User: The target is a DUF3887 domain-containing protein from Spirosoma pollinicola: MNHTTLFLIAGLLAHVAQAQTFRASATNSKLDSLAKLAQRFTNNNQPDSLYALMGDDFKKAISMNRVKQVLRGINKEAGEWISLESQAVTGGVAHYKAVFKLMSFNFYISQDKQGKIYTYLFKPL
The starting nanobody is: QVQLQESGGGLVQPGGSLRLSCAASGSIVTKYYIGWYRQPPGKQREWVATINHYGDISYADSVKGRFAISRDNAKNTVYLQMNDLKPEDTAVYYCNAIFATTESWGQGTQVTVSS

Modelled complex:
């Protein structure tokens, strides 16, 4: 089964010592809440609830059926999503190490002005 | 999927300026978070600047006040104006586009700052 575009791009992110102070309190809190909801809905196989977190521009590009396919693929290939380990926030995009039972990913999430998901991207470590 | 092509790199003396271009095709650039990244010789790729889909701009501390990112929607192109260049700015510069579940990279353009 294709991991549905989990790209083998070498994840090179700026590791900034001051990144922890950069817009950390407001932006991290909201994106952290969205990421944790996404984790819960993924683990509970709730694609409708996950799709409801996504913004209108995201939905124009990615259909509900595509989200269902991605969730099935993640569950099959990676198992349970165990943890989110915050790495950085750069340019309004939060980066986590997303630890699953069978593998881990770089995970990127951002929001639109309505607080809905605009970016939702998994990459190999 | 958007395709990205960087241009404008070259050899410049310290204190000089260059303007990099990231021309997008296959999709509208304003849908994307567009970032500039650089990879100095022998080092890991590092973030430089980002312009999001609303036009909000962010910079790495090392380039604030010297570099300026901008977007020309009519040309579907993002620019990086680099002023007061230093030898430590020497790198291959890449643009990057992120939207929804996808990420695209350009091929890179070499910037060399040397006397």
């Amino acid at each position: 089964m294709n991991h549905t575009t989990l790209f083998l791009i070498a994840g090179l992110l700026a590791h900034v010592a001051q990144a922890q102070t950069f817009r950390a309190s407001a932006t991290n809190s909201k994106l952290d809440s969205l990421a944790k909801l996404a984790q819960r809905f993924t683990n509970n196989n709730q694609p409708d609830s996950l799709y409801a977190l996504m913004g209108d521009d995201f939905k124009k590009a990615i259909s509900m059926n595509r989200v269902k396919q991605v969730l099935r693929g993640i569950n099959k290939e990676a198992g349970e999503w165990i943890s989110l380990e915050s790495q950085a926030v750069t340019g309004g995009v939060a980066h986590y190490k997303a630890v699953f039972k069978l593998m881990s990913f770089n995970f990127y999430i951002s929001q639109d002005k309505q607080g809905k998901i605009y970016t939702y991207l998994f990459k190999p470590l | 999927q958007v395709q990205l092509q960087e241009s404008g790199g070259g050899l410049v003396q310290p204190g000089g300026s260059l303007r990099l271009s990231c021309a997008a095709s296959g999709s509208i650039v304003t849908k994307y978070y567009i970032g500039w990244y650089r990879q100095p010789p022998g080092k890991q790729r590092e973030w430089v600047a980002t312009i999001n889909h609303y036009g909000d701009i962010s910079y790495a501390d090392s380039v604030k006040g010297r570099f300026a990112i901008s977007r020309d929607n009519a040309k579907n192109t993002v620019y990086l104006q680099m002023n007061d260049l230093k030898p430590e700015d020497t790198a291959v510069y890449y643009c990057n586009a992120i939207f929804a579940t996808t990420e695209s990279w350009g091929q890179g353009t070499q910037v060399t700052v040397s006397s």
How does it sit?

Reply: Its CDR3, residues 98 to 103 in sequential numbering, lies against target strand residues Tyr118 to Lys123 and the helix bearing Phe58. CDR1 and CDR2 meet target Tyr118 and neighbouring strands and loops, while framework Trp47 touches target Thr90. All structures and effects here come from computed predictions, not measurements. Each step is compared with the incumbent, the best design so far.

User: Binder Phe99 contacts target Asp57, Ala61 and Tyr118. Is the p.Phe99Lys variant predicted to bind more weakly or more strongly?

Reply: Far more weakly, most likely. No reliable pose emerges. A long, charged side chain may suit this partly nonpolar spot poorly, despite the nearby aspartate.

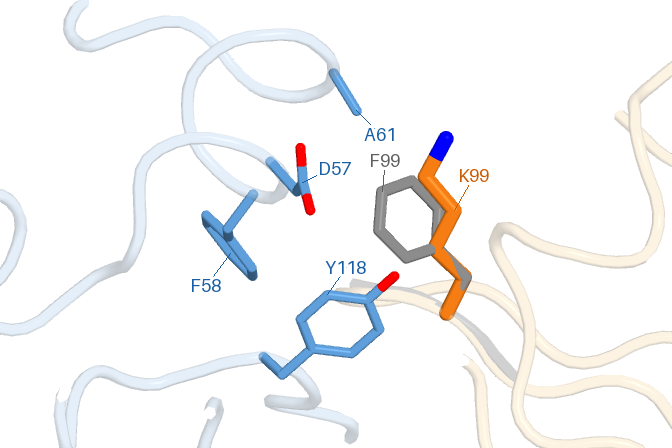
p.Phe99Lys overlaid on the earlier pose near target Asp57, Phe58, Ala61 and Tyr118, with the old side chain gray, the new orange and target residues blue. In every panel, a dashed line is a polar contact in that particular model; the text follows the consensus of the predictions, so the two can differ.

User: Binder Ala100 touches target Phe58 and makes backbone hydrogen bonds with Tyr118 and Tyr120. Is p.Ala100Leu expected to hold the target more firmly?

Reply: No, less firmly in the prediction, and the pose is uncertain. Leucine's branched shape may disturb the backbone pairing.

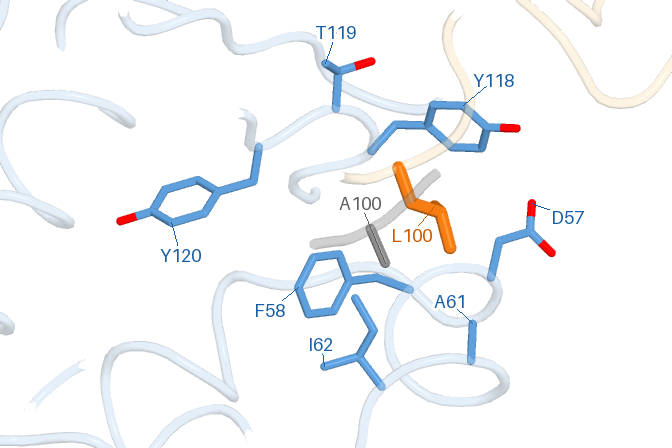
p.Ala100Leu with target Phe58, Tyr118 and Tyr120.

User: Binder Thr101 rests against target Phe58. Is p.Thr101Pro likely to harm predicted binding?

Reply: Yes, severe harm is predicted, with no dependable pose. Proline restricts the backbone and lacks an amide hydrogen, which could distort CDR3 beside the target strand.

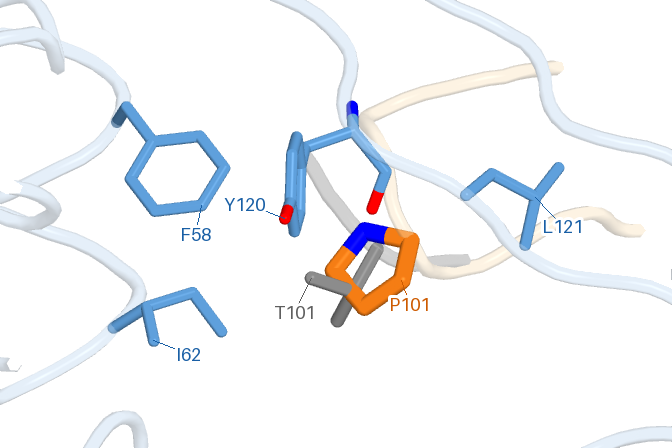
p.Thr101Pro overlaid on the earlier pose near target Phe58, Ile62 and Tyr120.

User: Binder His53 leans on target Tyr118. How does p.His53Tyr look?

Reply: Poor: predicted binding deteriorates, and the placement becomes doubtful. The larger ring may not fit beside that tyrosine.

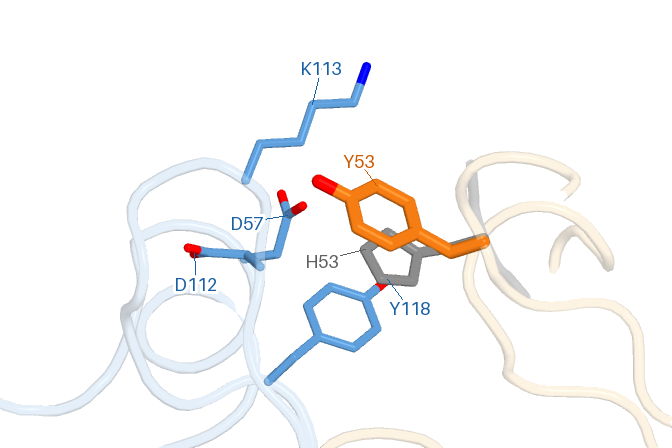
p.His53Tyr with target Asp112, Lys113 and Tyr118.

User: Binder Thr102 grazes target Leu121. Would p.Thr102His make computed binding worse or better?

Reply: Neither, by prediction, so the incumbent stays. The pose shifts, and histidine only brushes target Ile62 and Leu121, suggesting a peripheral position.

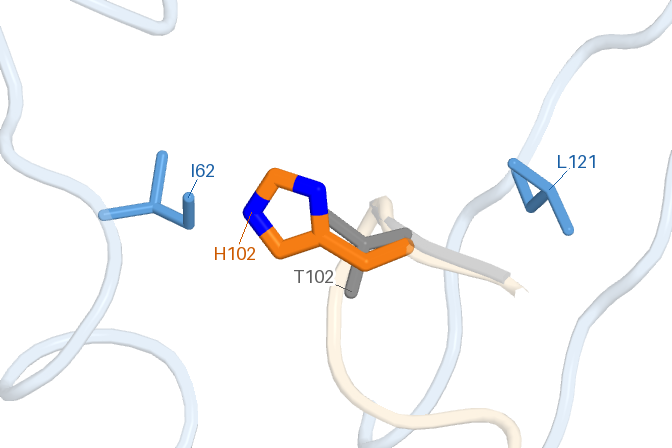
p.Thr102His with target Ile62 and Leu121.

User: Binder Glu103 forms a salt bridge with target Lys123. Predict the consequence of p.Glu103Asp.

Reply: Probably weaker engagement, without a trustworthy pose. Aspartate keeps the charge but is one carbon shorter, perhaps too short to reach the lysine well.

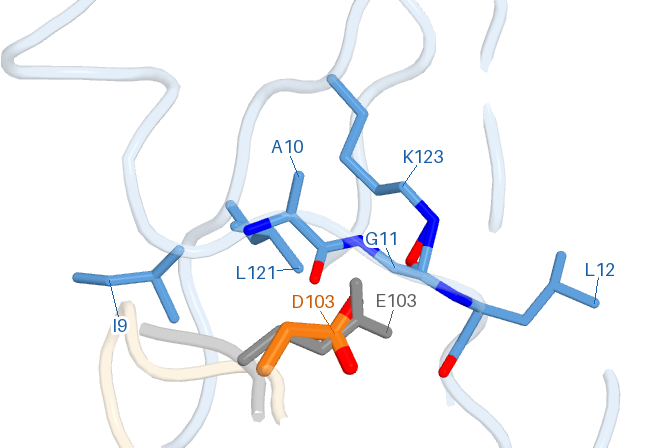
p.Glu103Asp with target Leu121 and Lys123.

User: Binder Tyr54 touches target Asp112 and Lys113, hydrogen bonding to the lysine's backbone, while Phe99 meets target Asp57, Ala61 and Tyr118. Is a variant with p.Tyr54His and p.Phe99Ser expected to bind more weakly or more strongly?

Reply: More weakly, most likely. No convincing pose remains, and the loss cannot be assigned to either substitution alone.

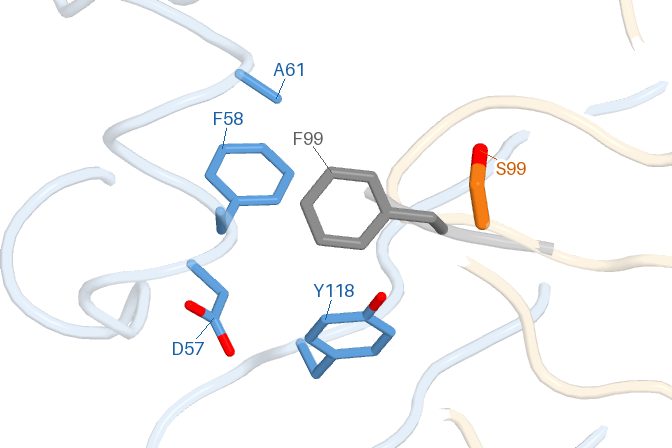
p.Phe99Ser with target Asp57, Ala61 and Tyr118.

User: Back at binder Thr101, against target Phe58, does p.Thr101Ser give a firmer modelled hold?

Reply: No, the predicted hold is about as firm, and the incumbent stays. The pose shifts, and serine trades the Phe58 contact for a hydrogen bond to the backbone of target Tyr120. The two may offset each other.

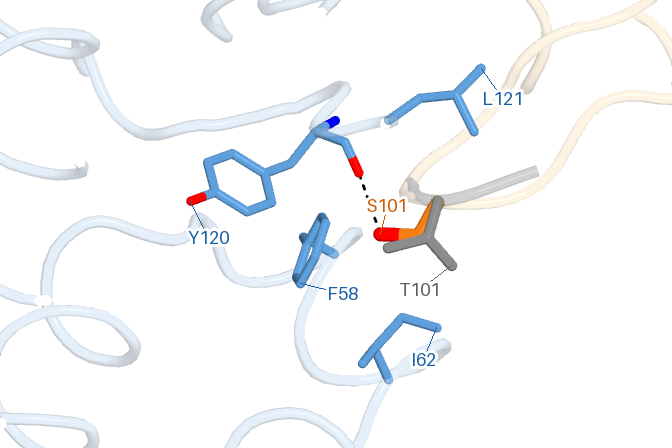
p.Thr101Ser with target Phe58 and Tyr120.

User: Is p.Glu103Tyr, replacing the salt-bridge partner of target Lys123, likely to be harmful?

Reply: Yes, likely harmful, and the pose is unresolved. Together with the aspartate result, this suggests that both charge and reach matter here.

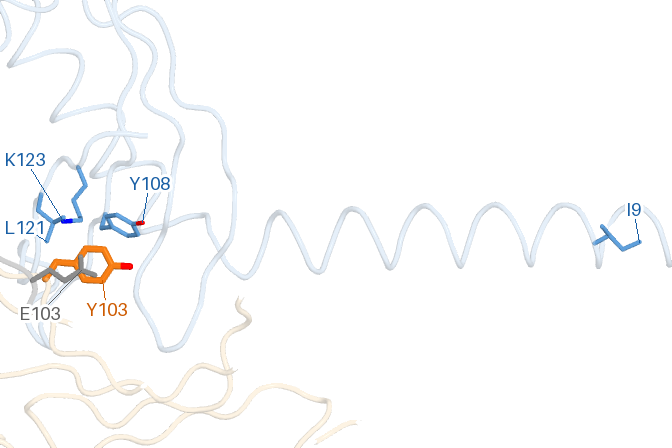
p.Glu103Tyr with target Tyr108, Leu121 and Lys123.

User: How does p.Ala100His look, where alanine touches target Phe58 and pairs with the backbone of Tyr118 and Tyr120?

Reply: Promising: predicted binding improves, making this the incumbent. Histidine contacts target Phe58 and Tyr118, hydrogen bonds to the Tyr118 backbone and keeps the backbone pairing with Tyr120. Its flat, polar ring may suit this aromatic patch better than leucine does. As the pose shifts, binder Tyr54 loses target Asp112, and binder Phe99 loses its close contacts with target Asp57 and Tyr118.

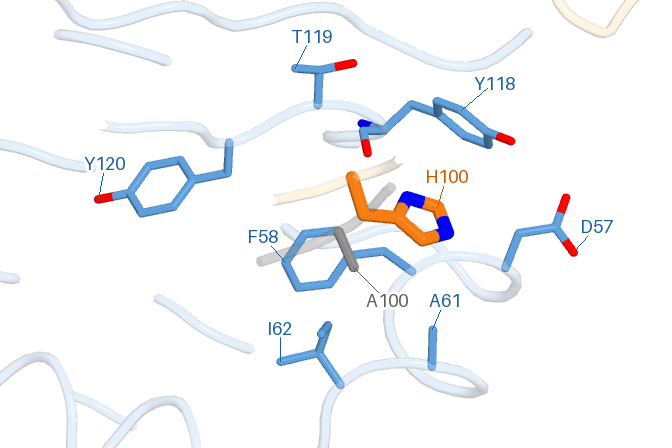
p.Ala100His with target Phe58, Tyr118 and Tyr120.

User: With binder His100 now against target Phe58 and Tyr118, would p.His100Tyr be worse or better?

Reply: Much worse, the prediction says, with no settled pose. A ring alone seems insufficient: tyrosine is longer and cannot reproduce histidine's hydrogen-bonding geometry.

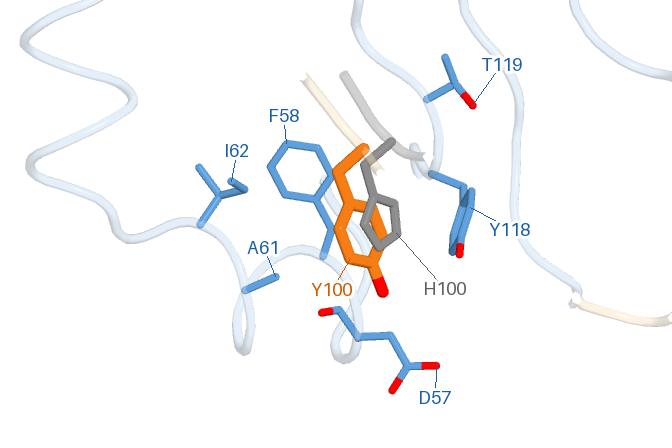
p.His100Tyr with target Asp57, Phe58 and Tyr118.

User: Binder Tyr54 still touches target Lys113 and bonds to its backbone. Predict the consequence of p.Tyr54Asp.

Reply: Probably stronger engagement, so this becomes the incumbent, with His100 retained. Aspartate keeps the Lys113 contact without the hydrogen bond. Opposite charges may help, although no salt bridge is modelled.

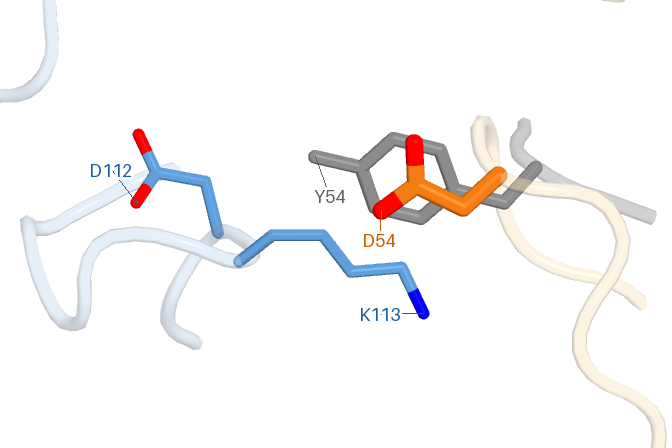
p.Tyr54Asp with target Asp112 and Lys113.

User: Binder Tyr33 covers target Val93, Ser110 and Tyr118, and hydrogen bonds to Ser110. Is the p.Tyr33Ala variant predicted to bind more weakly or more strongly?

Reply: More weakly, most likely. Alanine only skims target Val93, and the pose shifts. A new hydrogen bond from binder Asn52 to the backbone of target Gly91 apparently cannot replace the ring's broad contact.

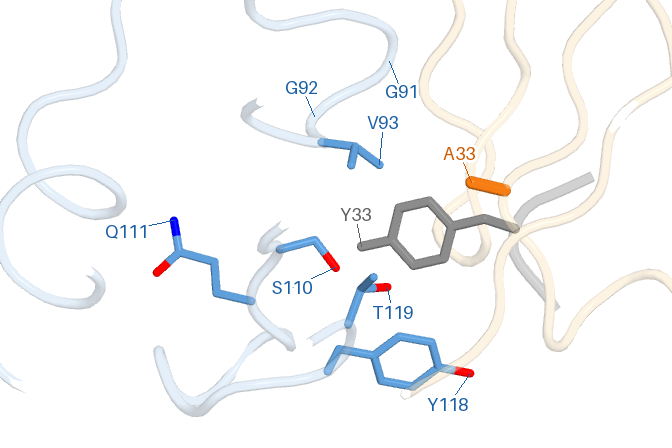
p.Tyr33Ala with target Val93, Ser110 and Tyr118.

User: Binder Asp54 contacts target Lys113, and Phe99 now just brushes target Tyr118. Is p.Asp54Glu with p.Phe99Gly expected to hold more firmly?

Reply: Yes, far more firmly in the prediction, and both substitutions enter the incumbent. Glu54 keeps the Lys113 contact, Gly99 makes a backbone hydrogen bond to target Thr119, and binder Glu103 gains contact with target Tyr108. Glycine may let CDR3 settle closer, but this step cannot separate the two contributions.

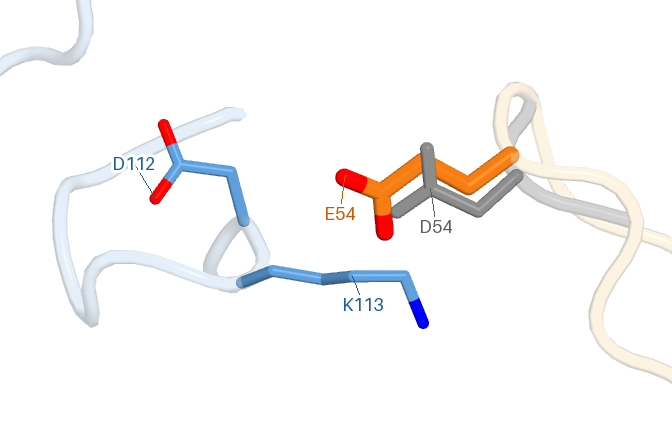
p.Asp54Glu with target Asp112 and Lys113.

User: Binder Gly99 bonds through its backbone to target Thr119. Is p.Gly99Tyr likely to be harmful?

Reply: Yes, likely harmful. That bond disappears, tyrosine makes only glancing contact with target Ala61 and Tyr118, and binder Glu103 loses target Tyr108. This supports the idea that glycine allows a closer fit.

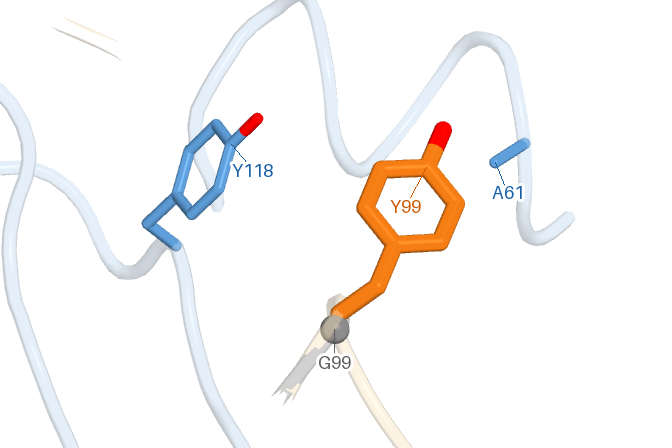
p.Gly99Tyr with target Ala61 and Tyr118.

User: Binder Thr30 grazes target Tyr118, and Thr50 rests on target Gly91. How does p.Thr30Phe with p.Thr50Leu look?

Reply: Poor: predicted binding deteriorates. Phe30 finds no consistent contact, and Leu50 keeps target Gly91 while binder Trp47 loses it. Leucine may crowd that loop, but either substitution could be responsible.

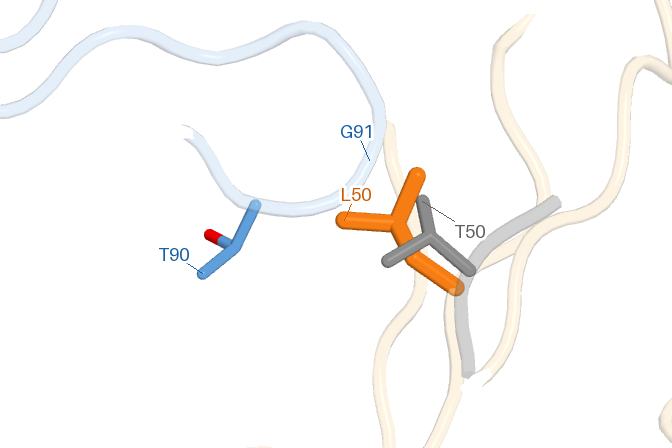
p.Thr50Leu with target Thr90 and Gly91.

User: Which design is best overall?

Reply: The incumbent, which carries p.Tyr54Glu, p.Phe99Gly and p.Ala100His. It is predicted to bind far better than the start, with a confidently modelled interface. Its sequence is: QVQLQESGGGLVQPGGSLRLSCAASGSIVTKYYIGWYRQPPGKQREWVATINHEGDISYADSVKGRFAISRDNAKNTVYLQMNDLKPEDTAVYYCNAIGHTTESWGQGTQVTVSS

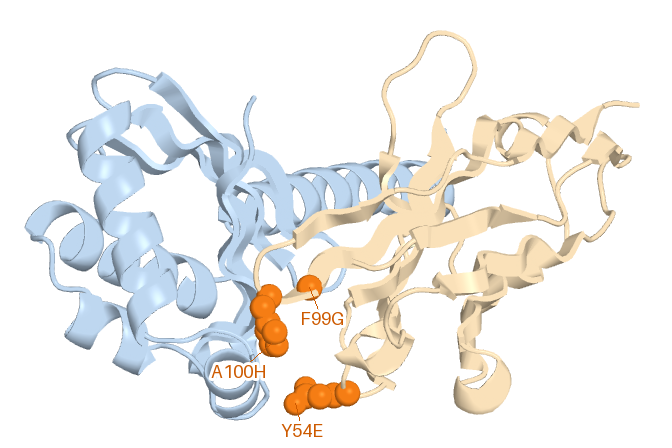
The final complex, with the target pale blue, the binder pale orange and side chains that differ from the start as orange spheres.

User: What does this target want from a binder?

Reply: The predictions favor a CDR3 that hydrogen bonds to the target strand from Tyr118 to Tyr120. That means glycine at binder position 99, histidine at 100 against target Asp57, Phe58 and Tyr118, and a small hydroxyl side chain at 101. Glutamate at 103 supplies the charge and length to reach target Lys123.

Elsewhere, they favor binder Tyr33 across target Val93, Ser110 and Tyr118, His53 beside target Tyr118, and an acidic residue at 54 near target Lys113. Binder Lys31, Trp47, Thr50 and Ile98 also make contact, but none is varied alone. Position 102 tolerates histidine without gain.

The predictions disfavor lysine or tyrosine at binder position 99, leucine or tyrosine at 100, proline at 101, tyrosine at 53, alanine at 33, and shortening or neutralizing Glu103.